Student: The target is the HEPN domain-containing protein from Archaea, possibly just one domain of it. Its sequence: MRDVSEYLVFVERARRAEKAFKILWKNGLYEDALSRGYYAIIHLCFAILIKNDLTIPKTHAGLIAKLWQCRKDLKLDEKTIKSISRIQSLRESSDYGVVPTITEDDLKVVEEVIRNLKEVLGC
The starting binder is a nanobody, numbered sequentially along its chain: EVQLVESGGGLVQAGESLRLSCAASGSTSSILAMGWYRQPPGKQREGVAAITISDLKGYAESVKGRFAISKANAKNTVYLQMNSLRPEDTAVYYCKVLTNYGNYWGQGTQVTVSS

The two are predicted to dock like this:
């Protein structure tokens, strides 16, 4: 791994975001929890790419495309990648002031993706 | 806006130890992580070890158990303790500082391990 310091910063950012996600969820702040959970997911994805000496895409569409392209080498299942795309769409709708109701089930999906990505990363 | 000064390189025999130091100055409040990279002769630069401001540490697989990274927060200084050195550890060692505003590199210090 050529980019050790970047790898560690992404892991640290993801860990802090996951902590915030859990606190916000427990306190009923579902929209904010989704936002922090998505931030954790993105940084875990960046850490996985850096660990495999791959470049970080500059866009969310580029990230999703790269995860699909490298899925087998990264040992990511298709369900996880589809879930990341869904979570991104939910976050984008919320950011535009359109208020989709963020549900408990949405946050459970975020939690499952975080767990799967951590298993792939080995942490 | 961050200046880095490396020290502690040199010529040693296989099995011996060296300690590298890197002192940061300037806009140090923005530092997220400090680390060590190395460039072996004729090869690409590779990561060796890094430490974050919250003391999360990481190592390259080739150096785990032999090298230890630490920091002295009051001095904005990171250290690399290199034990059980091998000829393949021969490289120019660079300090790197990652900040919110960019990355900064030291001048490099030569480490040569003879068999």
């Amino acid at each position: 791994m050529r980019d050790v310091s970047e790898y560690l910063v992404f892991v640290e950012r993801a860990r802090r975001a996951e902590k915030a996600f859990k606190i916000l969820w427990k306190n009923g702040l579902y929209e904010d929890a989704l936002s922090r959970g998505y931030y954790a997911i993105i940084h875990l994805c960046f850490a996985i790419l850096i660990k495999n000496d791959l470049t970080i895409p500059k866009t969310h569409a580029g990230l999703i495309a790269k995860l699909w392209q490298c899925r087998k080498d990264l040992k990511l299942d298709e369900k996880t990648i589809k879930s990341i795309s869904r979570i991104q769409s939910l976050r984008e709708s919320s950011d535009y002031g359109v208020v989709p109701t963020i549900t408990e089930d949405d946050l459970k999906v975020v939690e499952e993706v975080i767990r799967n990505l951590k298993e792939v990363l080995g942490c | 806006e961050v200046q880095l000064v490396e020290s502690g390189g040199g010529l040693v025999q296989a099995g011996e130890s060296l300690r590298l130091s890197c002192a940061a100055s300037g806009s140090t409040s923005s530092i997220l992580a400090m680390g060590w990279y190395r460039q072996p002769p004729g090869k690409q630069r590779e990561g060796v070890a890094a430490i974050t401001i919250s003391d999360l540490k990481g190592y390259a697989e080739s150096v785990k158990g032999r090298f230890a990274i630490s920091k002295a927060n009051a001095k904005n200084t990171v250290y690399l303790q290199m034990n059980s050195l091998r000829p393949e550890d021969t490289a120019v060692y660079y300090c790197k500082v990652l900040t919110n505003y960019g990355n900064y590199w030291g001048q490099g210090t030569q480490v040569t391990v003879s068999s």
How does it sit?

Tutor: Everything here, structures and outcomes alike, is computed, and no binding has been measured. In the starting model, the nanobody lies mostly against a target helix that includes L8, V11 and E12. In CDR2, T52 and S54 hydrogen-bond to target E12, L56 packs on L8 and V11, and A50 rests on V4 and S5. From CDR1, L32 meets V9. In CDR3, L98 packs on S5, E6 and V9, while K96 forms a salt bridge with E6. Framework residue Y37 hydrogen-bonds to S5 and to the backbone of V4.

Student: Take K57R with G58R, at the end of CDR2. K57 lightly touches target L8, and G58 lightly touches V4 and L8. What does the double mutant do?

Tutor: It is predicted to impair binding severely, so the parent sequence stays as it is. Neither arginine is placed with confidence. Position 57 keeps its positive charge, but 58 gains both charge and bulk, which may suit a surface carrying several arginines poorly. The pair can't be separated.

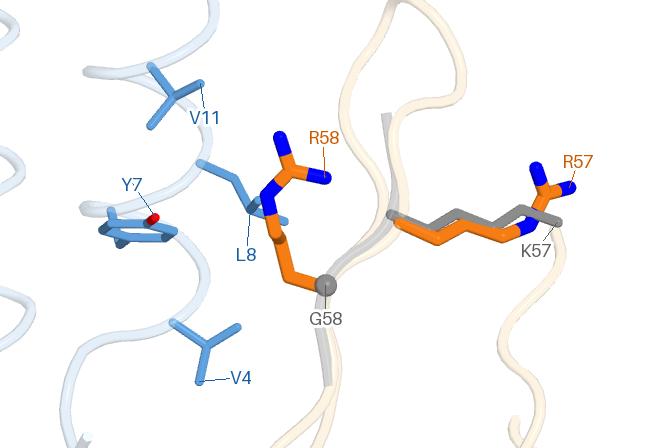
K57R and G58R, laid onto the earlier pose, with old side chains gray, new ones orange and target residues V4, Y7, L8 and V11 blue. Throughout, dashed lines are the polar contacts of just the one model drawn; a bond that most other predictions lack is treated as absent in the text.

Student: What about I31V in CDR1 together with I53T in CDR2?

Tutor: The modelled interface improves, and both mutations enter the parent sequence. The contacts don't say why: neither position holds the target steadily before or after the change. Valine is a slightly smaller apolar residue, and threonine swaps an apolar side chain for a polar one, but the credit can't be divided.

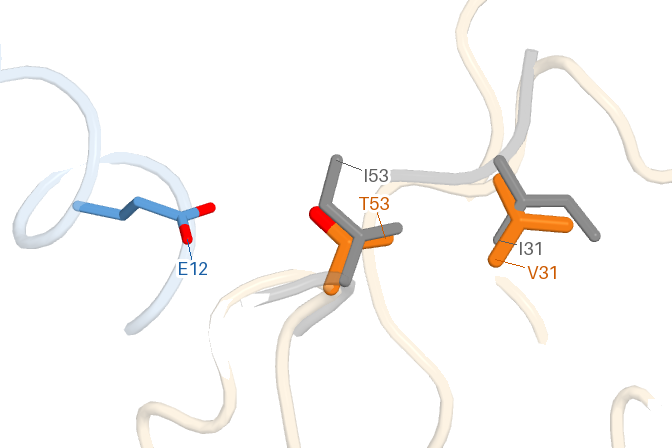
I31V and I53T, shown with target residue E12.

Student: Now L56D, in CDR2. The leucine packs on target L8, V11 and E12, so this trades grease for a negative charge.

Tutor: The predicted effect is positive, and D56 joins the parent sequence. It gives up the apolar packing and sits near E12, a like charge, but forms a salt bridge with target R15. That new charge pairing probably outweighs the losses. Elsewhere, the backbone of V31 now hydrogen-bonds to R16, and L32 reaches E12 and R13. K96 loses its salt bridge with E6, so the whole interface has shifted a little.

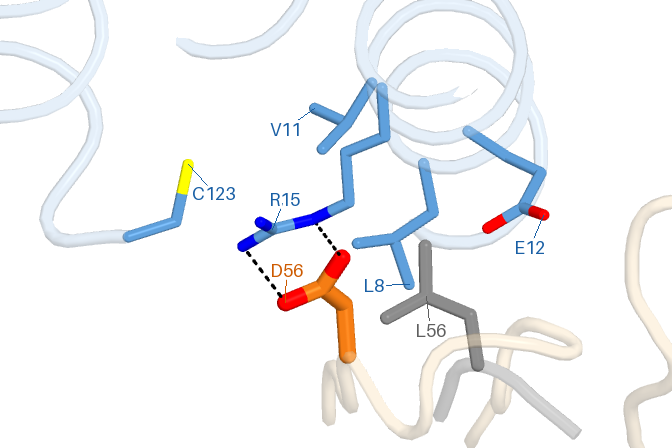
L56D, shown with target residues L8, V11, E12, R15 and C123.

Student: G58I with Y59H returns to the end of CDR2, where G58 touches V4 and L8 lightly and Y59 touches V4.

Tutor: This mutant scores far below the parent sequence, which is kept. Neither new side chain has a reliable placement. Isoleucine is apolar, like nearby L8, yet that likeness doesn't help here; its added bulk may be a problem. Since Y59H came along, the blame can't be assigned.

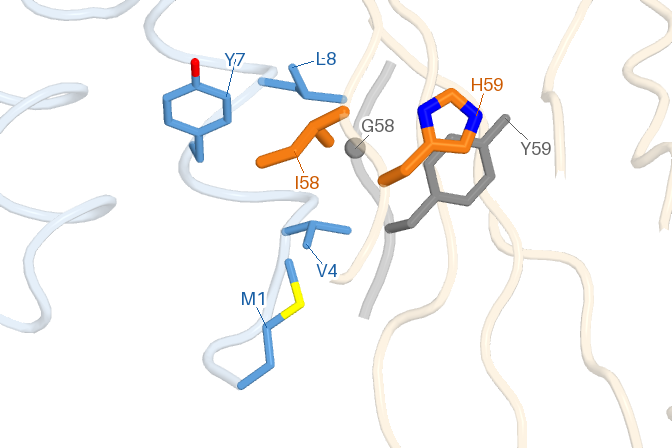
G58I and Y59H, shown with target residues M1, V4, Y7 and L8.

Student: Consider S54N in CDR2. S54 hydrogen-bonds to target E12 through both its backbone and its side chain, and asparagine is polar too.

Tutor: Even so, the mutation is predicted to be highly damaging, and S54 stays. The model no longer settles on a dependable arrangement for this residue. Because asparagine can also hydrogen-bond, polarity alone doesn't account for the loss; its larger size is a plausible reason.

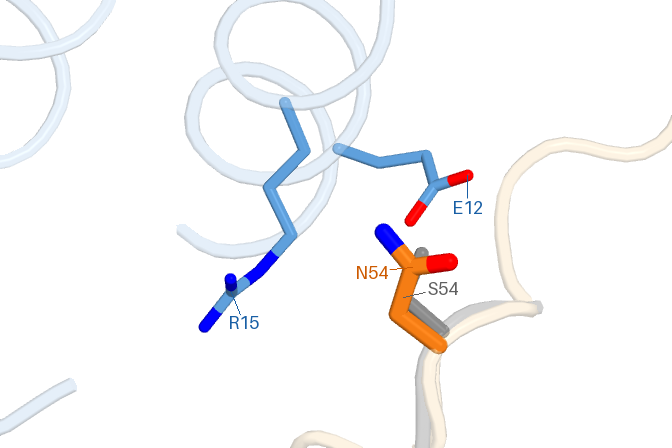
S54N, laid onto the earlier pose, with target residues E12 and R15.

Student: If D56 pairs with target R15, what does D56E do? The charge is the same, and the side chain is only a little longer.

Tutor: The modelled interface deteriorates sharply, so D56 remains. The glutamate has no trustworthy position, and the salt bridge can't be counted on. Negative charge by itself seems not to be enough; the shorter side chain appears to fit better.

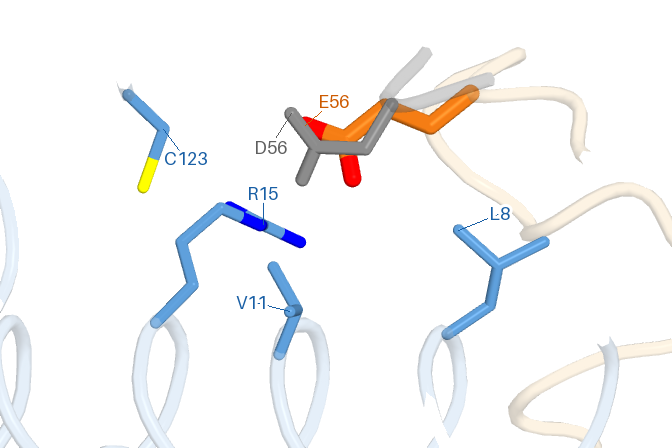
D56E, shown with target residues L8, V11, R15 and C123.

Student: And D56R, which reverses the charge at that same position?

Tutor: Binding is predicted to be much weaker than with the parent sequence, which is unchanged. Arginine would relieve the like-charge contact with E12, but it also faces R15 with a matching positive charge. That repulsion is a likely reason, though the new side chain isn't confidently placed.

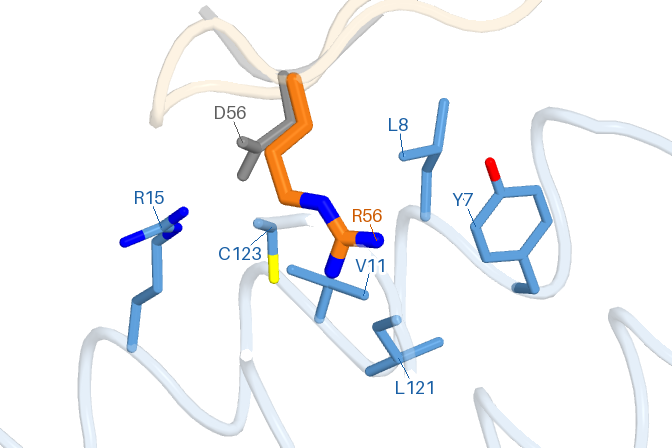
D56R, laid onto the earlier pose, with target residues Y7, L8, V11, R15, L121 and C123.

Student: Moving to CDR3, T99 only grazes target R13. What happens with T99W?

Tutor: The predicted effect is strongly negative, and T99 is retained. The tryptophan finds no lasting contact with the target, so its large aromatic surface earns nothing there. Losing such a light touch doesn't explain so large a drop; the added bulk may disturb the loop, but the contacts don't show that.

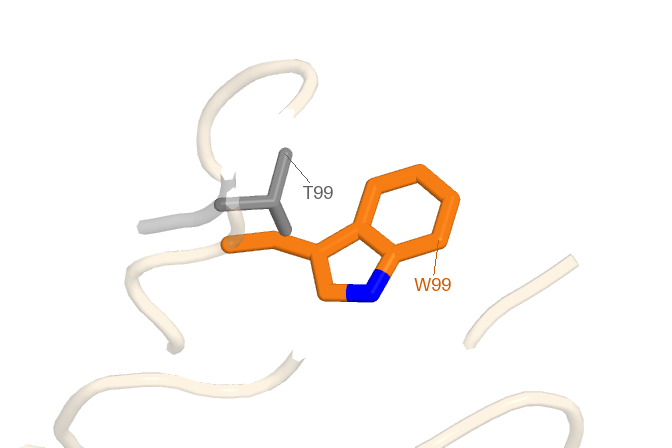
T99W, with no target residue close enough to be drawn.

Student: Try T53I with N100D. In the current parent sequence, T53 hydrogen-bonds to target E12 and R16, while N100 in CDR3 lightly touches R13.

Tutor: The double mutant scores far below the parent sequence, so neither mutation is carried forward. I53 packs on E12 but loses both hydrogen bonds, whereas D100 gains a salt bridge with R16. One visible gain thus comes with a poor overall result. Replacing polar contacts to charged residues with apolar packing may be the cost, but the two effects can't be isolated.

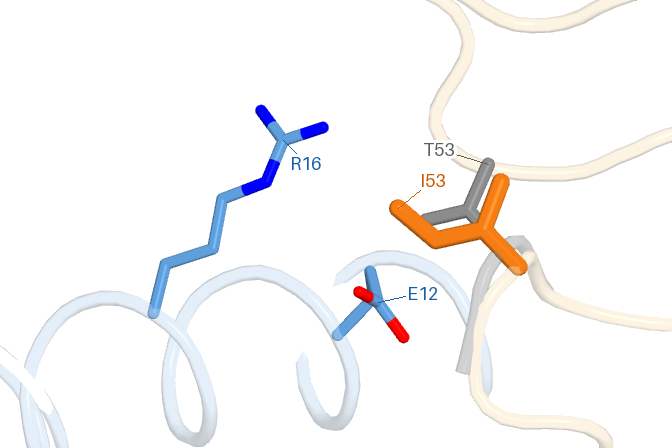
T53I, shown with target residues E12 and R16.

Student: How does D56E fare when it is combined with N100D?

Tutor: The combination is predicted to be very damaging, and the parent sequence stands. D56E alone already does badly, and adding N100D doesn't rescue it. Neither acidic side chain is held in a clear position, so even the salt bridge to R16 seen with D100 earlier isn't dependable here.

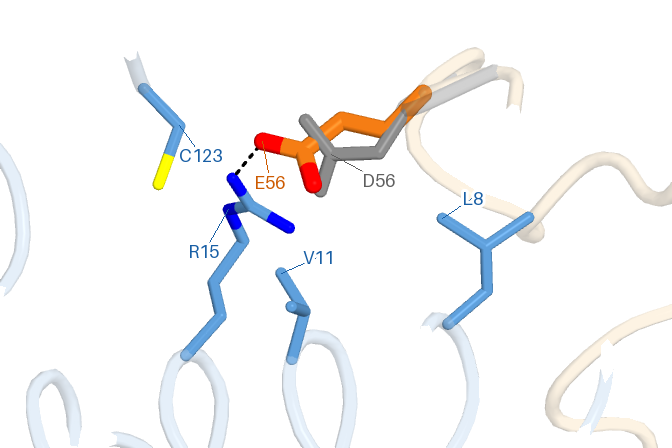
D56E, shown with target residues L8, V11, R15 and C123.

Student: What of V31R in CDR1 with T99Q in CDR3? V31 hydrogen-bonds to target R16 through its backbone.

Tutor: Binding is predicted to be greatly impaired, leaving the parent sequence in place. Both replacements lack a confident placement. A backbone hydrogen bond doesn't strictly need valine, but an arginine side chain brings positive charge towards R16, which could push the loop away. T99Q may contribute as well.

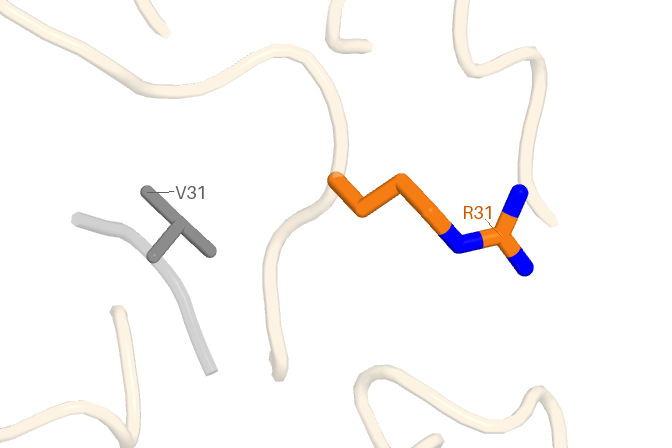
V31R, laid onto the earlier pose, with no target residue close enough to be drawn.

Student: T52V looks modest. T52 packs on target L8 and E12 and hydrogen-bonds to E12, and valine is about the same size.

Tutor: Modest in size, yet the modelled interface deteriorates badly, and T52 is kept. Valine can still offer apolar packing, but it has no hydroxyl group to hydrogen-bond with E12. As this is a single mutation of similar bulk, the lost polar contact is the likeliest reason.

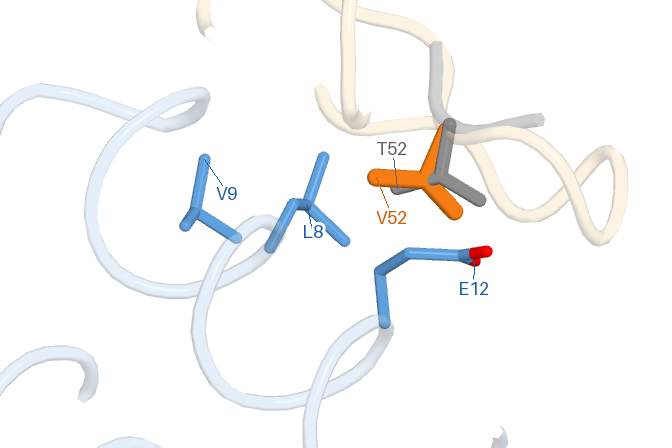
T52V, laid onto the earlier pose, with target residues L8, V9 and E12.

Student: Next, L32P with S54L. L32 in CDR1 packs on target E12, R13 and R16, and S54 hydrogen-bonds to E12.

Tutor: This pair scores far below the parent sequence, and both original residues stay. Proline is smaller than leucine and restricts the backbone, while leucine at 54 can't replace the serine side chain's hydrogen bond. Either change could do harm, and the predictions don't tell them apart.

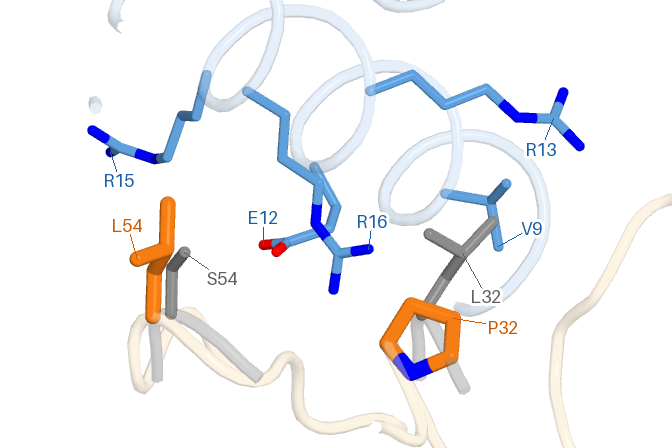
L32P and S54L, laid onto the earlier pose, with target residues V9, E12, R13, R15 and R16.

Student: Does S54G with D56R behave differently? Glycine at least keeps a backbone that could bond to E12.

Tutor: No, it is predicted to be extremely damaging, and the parent sequence holds. D56R fails on its own, probably because it faces R15. Glycine also removes the serine hydroxyl that bonds to E12, though its separate effect stays unknown.

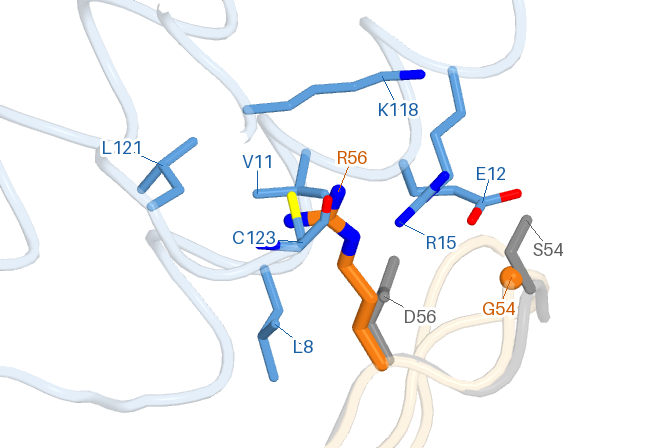
S54G and D56R, laid onto the earlier pose, with target residues L8, V11, E12, R15, K118, L121 and C123.

Student: What about A33V in CDR1 with G58D in CDR2? A33 just touches target V9, and G58 touches V4 and L8.

Tutor: The pair is predicted to be advantageous, and both mutations enter the parent sequence. V33 packs on S5, L8 and V9, offering more apolar surface than alanine. D58 forms a salt bridge with R2 and both hydrogen-bonds to and packs on Y7. Each new contact makes chemical sense, but the gain belongs to the pair.

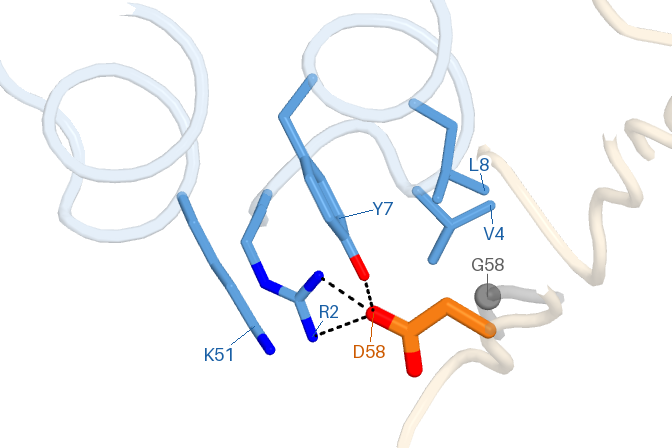
G58D, shown with target residues R2, V4, Y7, L8 and K51.

Student: Then V31Y with D58L, which puts an aromatic residue in CDR1 and removes the new charge at 58?

Tutor: The predicted effect is heavily negative, so V31 and D58 remain. Leucine can't form the salt bridge with R2 or the hydrogen bond to Y7, a likely part of the loss. Y31 has no assured position either, and its share can't be separated.

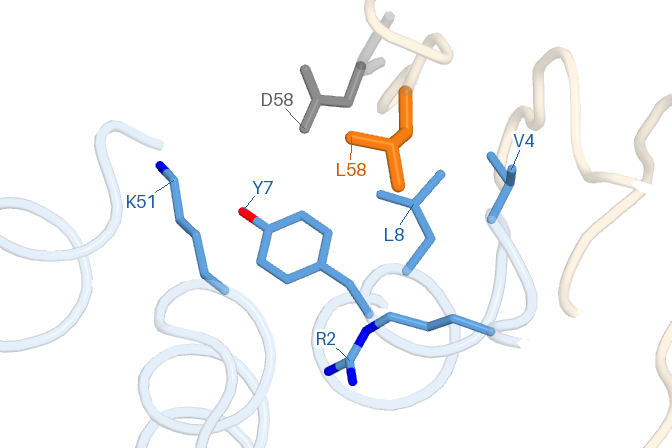
D58L, shown with target residues R2, V4, Y7, L8 and K51.

Student: So which design finishes as the overall best?

Tutor: The parent sequence carrying I31V, A33V, I53T, L56D and G58D, which is predicted to bind far better than the starting design. Its sequence: EVQLVESGGGLVQAGESLRLSCAASGSTSSVLVMGWYRQPPGKQREGVAAITTSDDKDYAESVKGRFAISKANAKNTVYLQMNSLRPEDTAVYYCKVLTNYGNYWGQGTQVTVSS

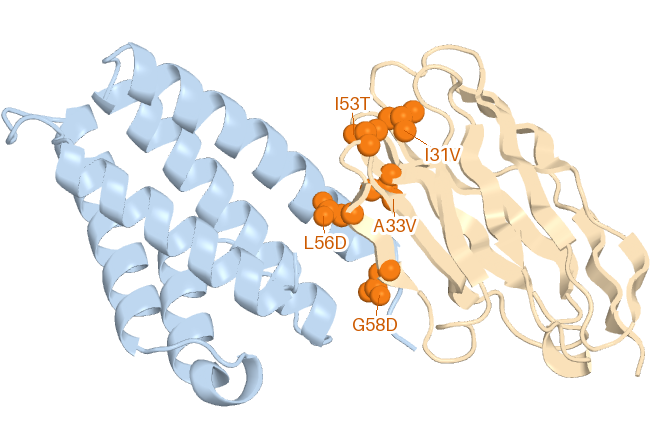
The whole final complex, with the target pale blue, the binder pale orange and the side chains that differ from the start as orange spheres.

Student: What does this target want from a binder, then?

Tutor: The predictions favor a CDR2 that is polar and acidic in the right places. Position 52 wants threonine, whose hydroxyl serves target E12. Position 54 favors serine: asparagine fails alone, and leucine and glycine fail in company. At 56, aspartate suits R15 better than leucine, glutamate or arginine. At 58, aspartate reaches R2 and Y7, while arginine, isoleucine and leucine all do poorly, though every change there came with another. T53 adds hydrogen bonds to E12 and R16, but its value isn't isolated.

Around that, modest apolar residues are favored: V33 and L98 against S5 and V9, A50 against V4 and S5, and L32 beside E12, R13 and R16. A50 and L98 were never varied, so their roles rest on contacts alone. What to avoid is extra positive charge facing the target's arginines, and bulk such as tryptophan at 99. A new salt bridge is no guarantee either, as N100D shows: it appears only in pairs that do badly.